How does a protein grip a surface that mixes positive charge with grease? The site considered here, on the small ribosomal subunit protein bS20 from Planctomycetota, is mostly helical, with arginines set among leucines, alanines and a methionine. Arginine tips need polar partners or water, while their hydrocarbon stems and nonpolar neighbours offer surface to bury. Our binder, a nanobody, has to deal with both.

Nothing here is measured: all structures and binding effects are computed predictions.

The target sequence: MPNSNSATKRLRQNVTRRDRNRAVKSDLRTQLRKVHAAVAAGDVATAEAEFIVVAKKLDQAGSSKIMHRNTASRTKSRLQKAIKAVKQKAAQ

The starting nanobody: QVQLVETGGGLVQPGGSLKLSCAASGSTSGIDDMGWYRQAPGKQRELVATMTSGGGIYSEDSVKGRFTISRDNAKNTVYLQMNSLKPEDTAVYYCNALVDRGGYDFYWGQGTQVTVSS

Predicted complex (target, then binder):
Amino acid sequence: MPNSNSATKRLRQNVTRRDRNRAVKSDLRTQLRKVHAAVAAGDVATAEAEFIVVAKKLDQAGSSKIMHRNTASRTKSRLQKAIKAVKQKAAQ
Amino acid sequence: QVQLVETGGGLVQPGGSLKLSCAASGSTSGIDDMGWYRQAPGKQRELVATMTSGGGIYSEDSVKGRFTISRDNAKNTVYLQMNSLKPEDTAVYYCNALVDRGGYDFYWGQGTQVTVSS
């Protein structure tokens, strides 16, 4: 009876996937905080630079299904809107 | 929409202590990270400490051992116990909340002034 072999492997894989997904999400939150802090400070250059980094990470998370693609897309759109607002205020 | 209200700021002497509180209200479902940033005059806003709803903590090195973050998830409230305060801790302290509702969004409080001066 190959009974527990498949179940044991699946449990081990689930723990490892959980740890990796947690690390990816933690890193995303860190990058998101950097963009939002730059936006709050009115620092357009930093906000744009950090957005490029986080946008790539959001795309990767969506592609790997760590995050739903719609969540990744919506998050990027919200950040772009926030950065645009800071840029428009700075140009006045 | 999430509203954040900070309390507990004030004037204290070096070596003193303060405890900041931040209560979230409104549409609070989906709040994950809550934490504290600070902005000193002429400087950029910097991260001080955050805590996830699951209890994960991050603190900046300059405040480790002096500042302790805690949460009451039932009250949607985050706290910052600040001990051994130094003049360089003088800043406006801002509460921040990360909300995950079909995308990540961030909310900021209006800030509370902490002044450490003899």
């Amino acid at each position: 009876m190959p009974n527990s072999n498949s179940a044991t492997k699946r449990l081990r894989q689930n723990v490892t996937r959980r740890d990796r997904n947690r690390a990816v999400k933690s890193d995303l939150r860190t990058q998101l905080r950097k963009v939002h802090a730059a936006v709050a400070a009115g620092d357009v250059a930093t906000a744009e630079a950090e957005f490029i980094v986080v946008a790539k990470k959001l795309d990767q998370a969506g592609s790997s299904k760590i995050m739903h693609r719609n969540t990744a897309s919506r998050t990027k759109s919200r950040l772009q809107k926030a950065i645009k607002a800071v840029k428009q205020k700075a140009a006045q | 929409q999430v509203q954040l209200v900070e309390t507990g700021g004030g004037l204290v002497q070096p070596g003193g202590s303060l405890k900041l509180s931040c209560a979230a209200s409104g549409s609070t479902s989906g709040i994950d990270d809550m934490g504290w940033y600070r902005q000193a005059p002429g400087k950029q806003r910097e991260l001080v400490a955050t805590m996830t709803s699951g209890g994960g903590i991050y603190s900046e090195d300059s405040v480790k051992g002096r500042f302790t973050i805690s949460r009451d998830n039932a009250k949607n409230t985050v706290y910052l116990q600040m001990n051994s305060l130094k003049p360089e801790d003088t800043a406006v302290y801002y509460c921040n909340a990360l909300v995950d509702r079909g995308g990540y969004d961030f909310y900021w409080g209006q800030g509370t002034q902490v002044t450490v001066s003899s």

Numbering runs sequentially along each chain, with no antibody scheme. In the starting model, the binder's CDR1 residues D32 and D33 form salt bridges with target R29, and D33 also pairs with target R33. CDR3 covers much of the site: Y104 lies against target L32 and M67, and F106 against target L32, R33 and H36. A script chooses mutations in the binder, and each variant is built from and compared with the best design so far, the incumbent.

We begin with L to V at position 98 and G to K at position 103, which the model says probably lower affinity. In the incumbent, L98 rests against target R29 and the backbone of G103 hydrogen-bonds to target R78. The variant cannot be placed reliably, so its contacts are unknown. Valine has less reach than leucine, and lysine brings positive charge toward arginines; either could hurt.

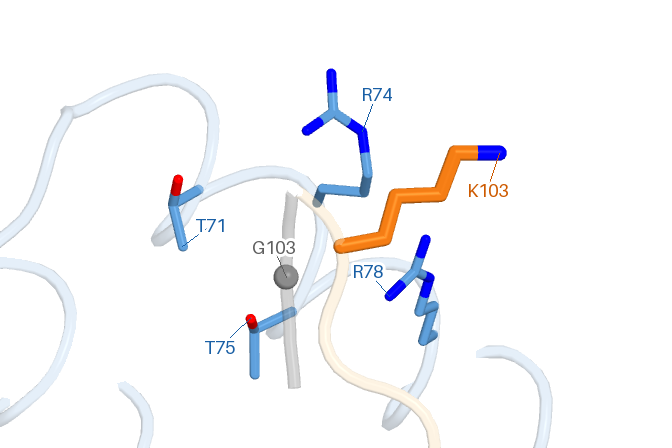
G to K at position 103, overlaid on the earlier pose near target R74, T75 and R78, with the old residue in gray, the new in orange and the target in blue. These views use one predicted model apiece and draw its polar contacts as dashes; a bond that most other predictions lack is treated as absent in the text.

With L to K at position 98 and F to R at position 106, the variant is predicted to be a weaker binder than the incumbent. L98 touches target R29, and F106 covers target L32, R33 and H36. No dependable pose emerges, but replacing nonpolar groups with cations beside arginines plausibly costs burial and adds repulsion.

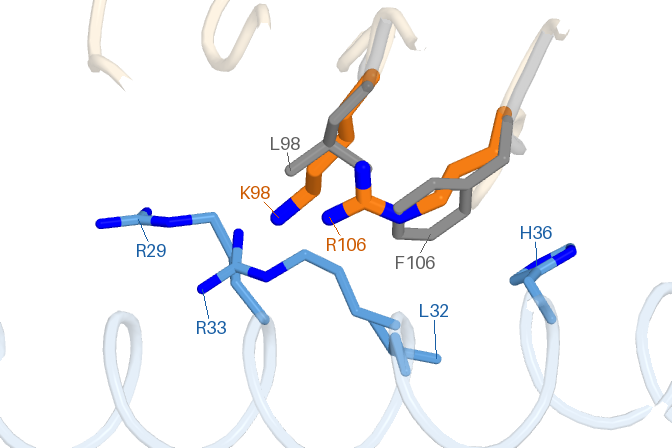
F to R at position 106 and L to K at position 98, overlaid on the earlier pose by target R29, L32, R33 and H36.

The variant carrying D to Q at position 33 and D to F at position 105 seems weaker when modelled with the target. Binder D33 bridges target R29 and R33, and D105 leans on target R78. The new arrangement is uncertain. Neutral glutamine cannot form salt bridges, which may matter, although both mutations remove an acid and neither can be singled out.

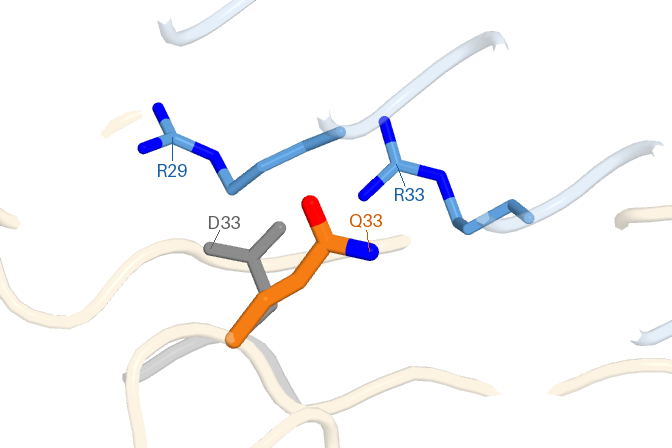
D to Q at position 33, overlaid on the earlier pose beside target R29 and R33.

For D to E at position 33 with G to D at position 102, the prediction is likely tighter binding. E33 keeps the salt bridge to target R33 and gives up the one to R29. Where G102 offers only a backbone hydrogen bond to target R74, D102 keeps that bond, adds another to R78, and both rests against R74 and pairs with its charge. The new charge pair is an appealing explanation, though the mutations are not tested separately. Both enter the incumbent.

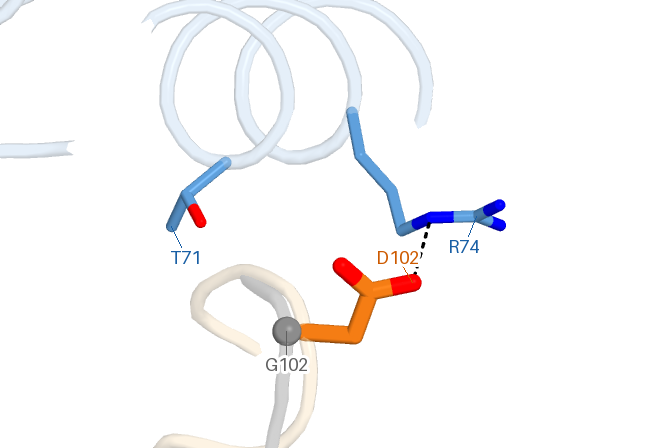
G to D at position 102, with target T71 and R74.

The computed outcome of E to D at position 33 and Y to S at position 104 is a large loss of binding. In the incumbent, E33 pairs with target R33, while Y104 lies against target L32, M67 and T75 and hydrogen-bonds to T75 through its backbone. The variant has no trustworthy pose. Aspartate at 33 is compatible with the starting complex, so suspicion falls on serine, a small polar residue facing a nonpolar patch.

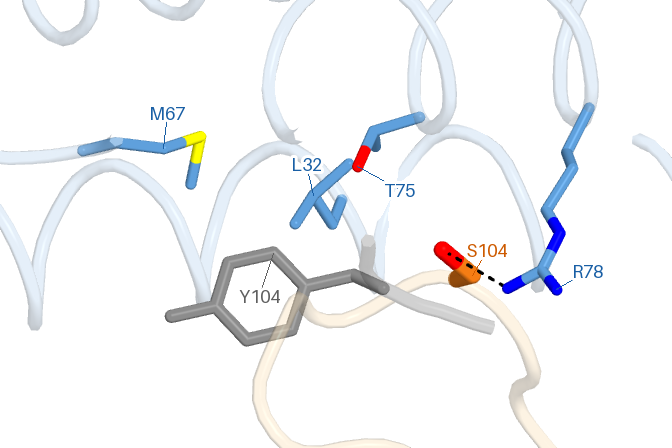
Y to S at position 104, with target L32, M67, T75 and R78.

According to the model, G to Q at position 103 with F to Y at position 106 probably lowers affinity sharply. The contacts at stake are G103's backbone bond to target R78 and the F106 ring against target L32, R33 and H36, and the model cannot say what replaces them. Glycine allows backbone shapes that other residues resist, so glutamine may distort the loop. The added hydroxyl's role cannot be separated out.

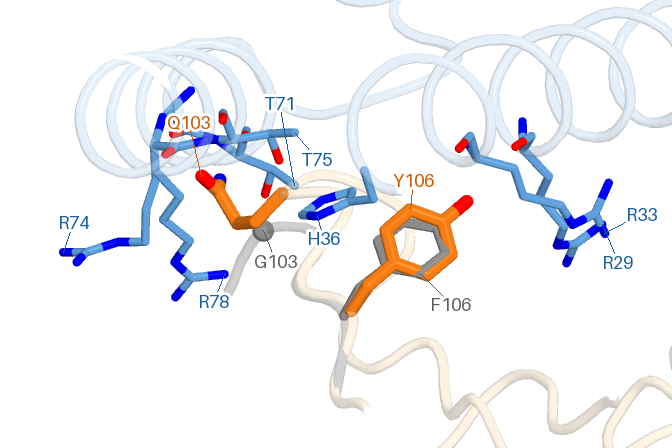
F to Y at position 106 and G to Q at position 103, overlaid on the earlier pose among target R29, R33, H36, R74 and R78.

Mutating E to M at position 33 and F to S at position 106 gives a much weaker predicted binder, again with no settled pose. Methionine cannot reproduce E33's salt bridge to target R33, and serine is too small to cover target L32, R33 and H36 as F106 does. Target R33 would thus lose both a charge partner and a ring.

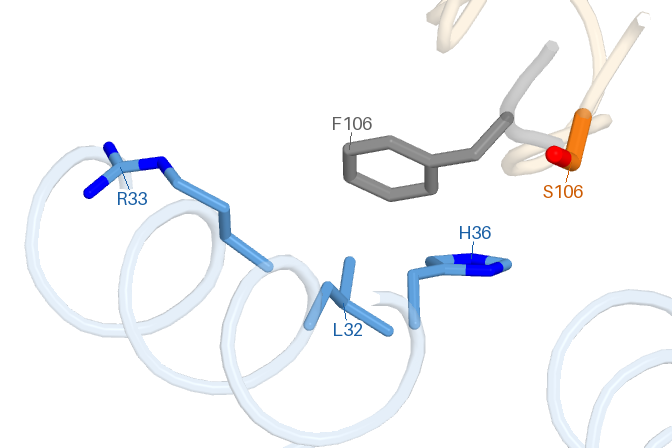
F to S at position 106, with target L32, R33 and H36.

Modelled with the target, the variant with G to L at position 103 and F to H at position 106 appears far weaker. Its placement is unresolved. Leucine adds bulk where the glycine backbone approaches target R78, and histidine offers target L32, R33 and H36 a smaller, more polar ring than phenylalanine. Either could be responsible.

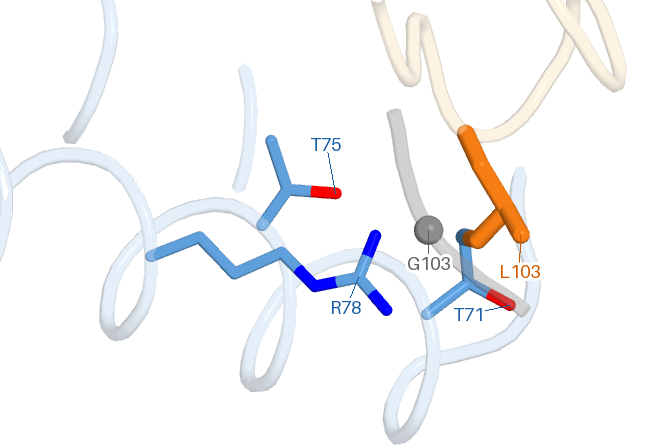
G to L at position 103, with target T71, T75 and R78.

Y to P at position 104 with D to W at position 105 likely binds far more tightly than the incumbent, by prediction. Proline keeps tyrosine's contacts with target L32 and M67 but lets go of T75. Where D105 meets only target R78, W105 spreads across H36, R78, L79 and A82. The broad indole plausibly buries much more nonpolar surface, and proline may stiffen the loop, though their shares are unknown.

The rest of the interface shifts too. Binder Y37 gains a hydrogen bond to target R33, D100 forms a salt bridge with target R29, and F106 now reaches R29. Binder D32 and L98 lose their hold on R29, and Q44 its hydrogen bond to target D43. This variant becomes the incumbent.

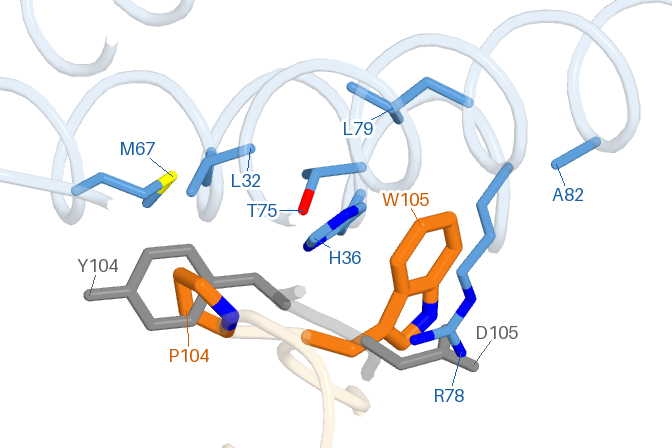
Y to P at position 104 and D to W at position 105, with target L32, H36, M67, R78, L79 and A82.

The predicted result of N to E at position 96 and F to Y at position 106 is a steep drop in binding. N96 only grazes target R33, while F106 lies against target R29, L32, R33 and H36 and makes a backbone hydrogen bond to H36. An acid near an arginine sounds attractive, but without a reliable pose the contacts cannot explain the drop.

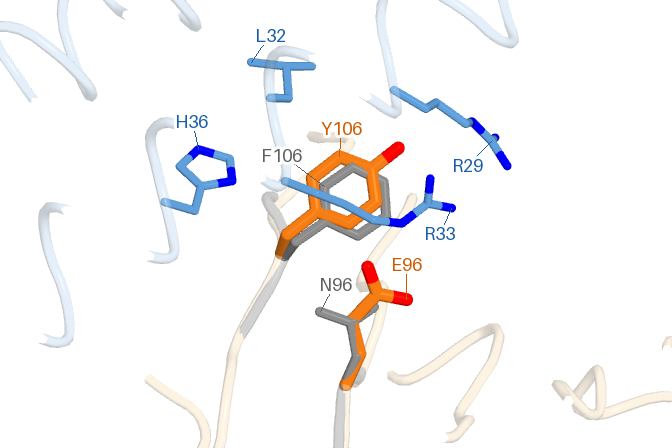
F to Y at position 106 and N to E at position 96, overlaid on the earlier pose by target R29, L32, R33 and H36.

Per the model, D to E at position 100 with R to D at position 101 probably leaves affinity about the same. E100 keeps aspartate's salt bridge to target R29, and position 101 makes no lasting contact with either charge. This stretch seems tolerant, and extra negative charge brings no evident benefit. The incumbent stays.

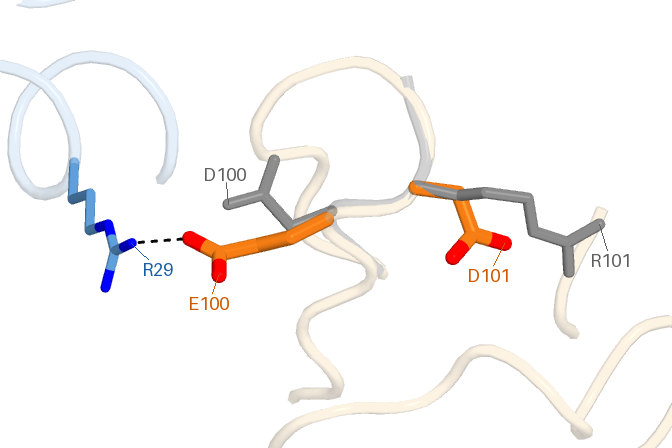
D to E at position 100 and R to D at position 101, with target R29.

Combining D to E at position 100 with F to Y at position 106 yields a far weaker binder in the calculation. No firm pose shows what becomes of D100's bridge to target R29 or the ring's contacts around target L32 and H36. Since E100 is tolerated in the previous variant, the tyrosine or the pairing may be at fault in this setting.

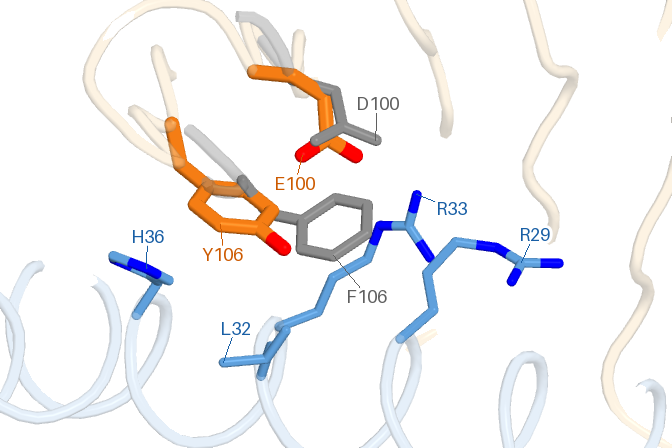
F to Y at position 106 and D to E at position 100, with target R29, L32, R33 and H36.

The variant with N to E at position 96 and D to E at position 100 looks much weaker in the model. Yet E96 turns a glancing contact with target R33 into close contact and a salt bridge, and E100 still pairs with target R29. The losses lie elsewhere: binder D102 no longer nestles against target R74, and framework W108 loses a hydrogen bond to the backbone of target R33. Perhaps E96 wins its salt bridge by disturbing the wider fit.

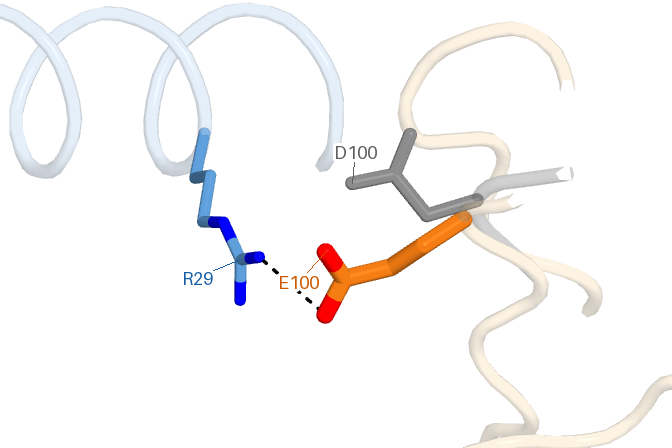
D to E at position 100, with target R29.

For D to G at position 102 with F to Y at position 106, binding is expected to be far looser. Glycine removes the side chain that lies against target R74 and pairs with it, a plausible cost. The complex is too uncertain to show whether tyrosine keeps the ring's contacts with target R29, L32, R33 and H36.

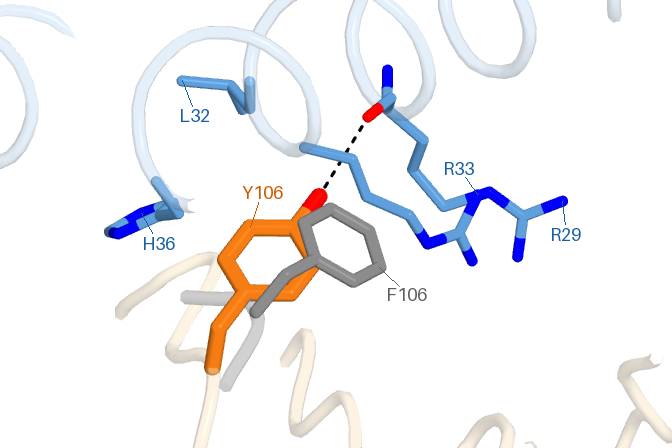
F to Y at position 106, with target R29, L32, R33 and H36.

The modelled outcome of D to N at position 102 and G to R at position 103 is a large loss of binding. N102 gives up the salt bridge to target R74 and merely brushes T71. R103, replacing a glycine that skims target T71 and T75, presses on T71 and puts its charge close to R74. Attraction thus appears to give way to repulsion. Binder N96 gains a hydrogen bond to target R33, but D100 parts from target R29, P104 from M67 and W105 from A82.

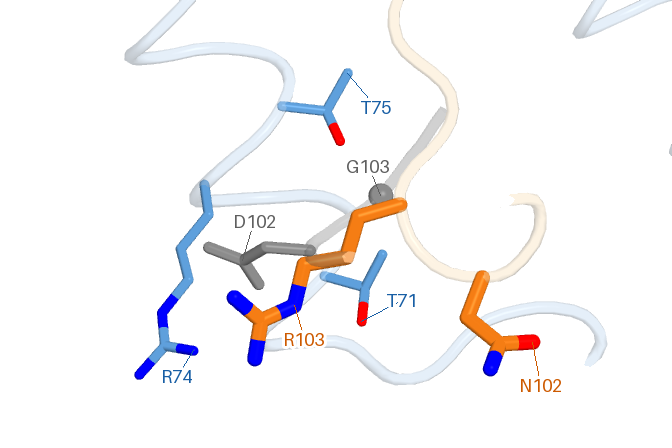
G to R at position 103 and D to N at position 102, with target T71, R74 and T75.

The model suggests that L to F at position 98 with F to R at position 106 greatly lowers affinity, and it finds no convincing pose. L98 by now hardly reaches target R29, whereas F106 sits between target R29 and R33 and against L32. Arginine there would plausibly be repelled, though the bulkier F98 may contribute.

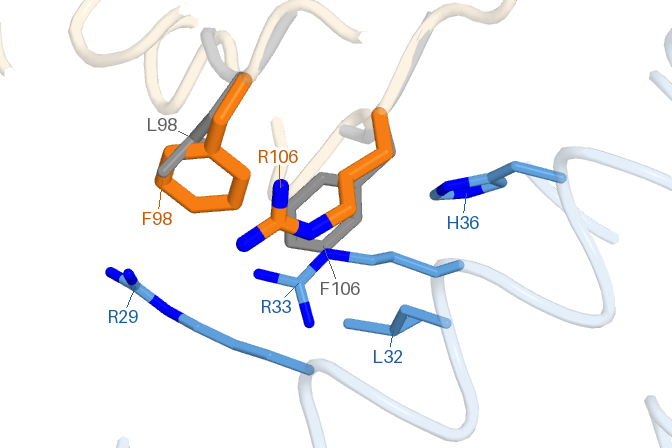
F to R at position 106 and L to F at position 98, overlaid on the earlier pose by target R29, L32, R33 and H36.

With N to D at position 96 and F to Y at position 106, the variant is computed to be a much weaker binder. N96 lies at the fringe of target R33, next to the stretch F106 covers, and the new contacts cannot be determined. As with glutamate, an acid at 96 accompanies a loss, but it is not tested alone.

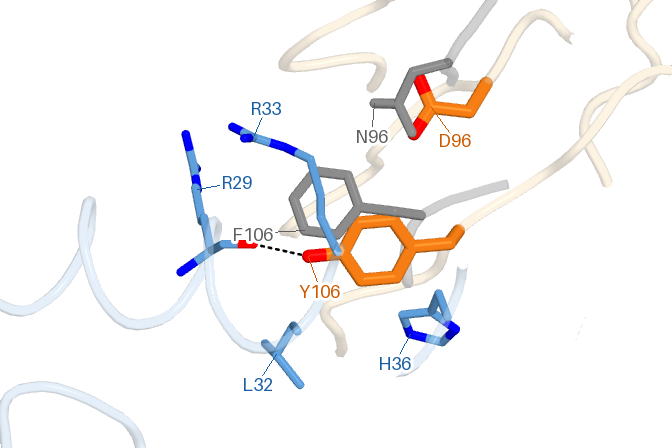
F to Y at position 106 and N to D at position 96, overlaid on the earlier pose by target R29, L32, R33 and H36.

Modelled in the complex, the variant with Y to R at position 58 and F to Y at position 106 seems a stronger binder. Position 58, in CDR2, has no steady contact before or after. Y106 keeps phenylalanine's contacts with target R29, L32, R33 and H36, including the backbone hydrogen bond, while binder D100 loses its bridge to R29. These contacts do not explain the gain. Tyrosine accompanies losses in all its other pairings, so its effect may depend on context. Both mutations are kept.

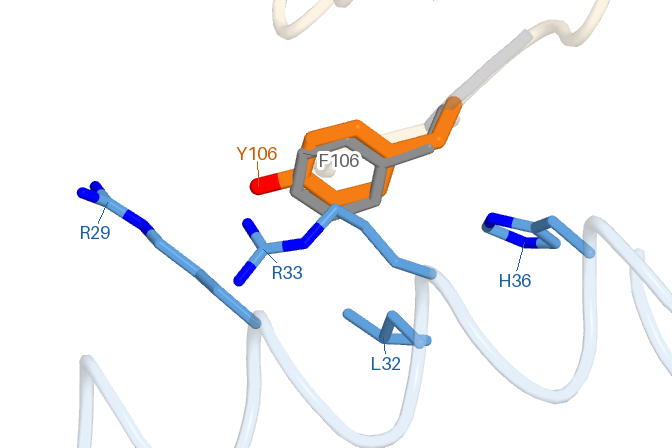
F to Y at position 106, with target R29, L32, R33 and H36.

That variant is the best overall, with a confidently modelled interface and far stronger predicted binding than the start. It carries E33, R58, D102, P104, W105 and Y106.

The final nanobody: QVQLVETGGGLVQPGGSLKLSCAASGSTSGIDEMGWYRQAPGKQRELVATMTSGGGIRSEDSVKGRFTISRDNAKNTVYLQMNSLKPEDTAVYYCNALVDRDGPWYYWGQGTQVTVSS

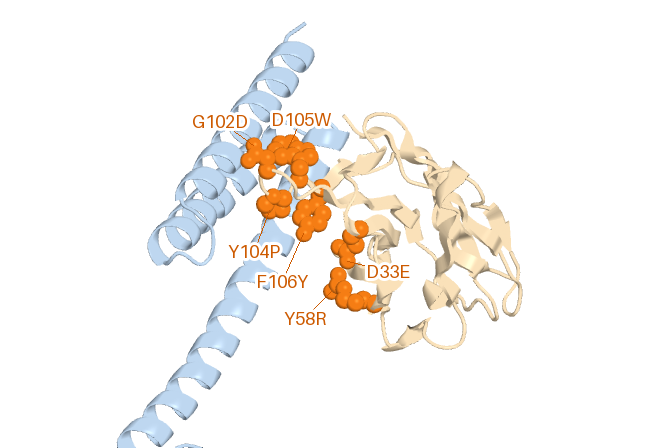
The final complex, with the target in pale blue, the binder in pale orange and side chains that differ from the start as orange spheres.

For this target, the predictions favor a run of rings in CDR3: compact, nonpolar P104 against target L32 and M67, broad W105 across target H36, R78, L79 and A82, and phenylalanine or, in the right context, tyrosine at 106 over target R29, L32, R33 and H36. They also favor an acid at 102 facing target R74, beside a glycine at 103. In support, binder Y37 and W108 lie against and hydrogen-bond to target R33, W108 also meets H36 and A37, and binder Q1 and Y107 hydrogen-bond to target R78.

The predictions disfavor variants with a larger residue at 103, serine at 104, serine, histidine or arginine at 106, an acid at 96, or a replacement for L98, though all of that evidence comes from paired mutations. Above all, they favor covering the nonpolar patches, keeping cations away from the target's arginines, and adding acids only where they leave the surrounding fit intact.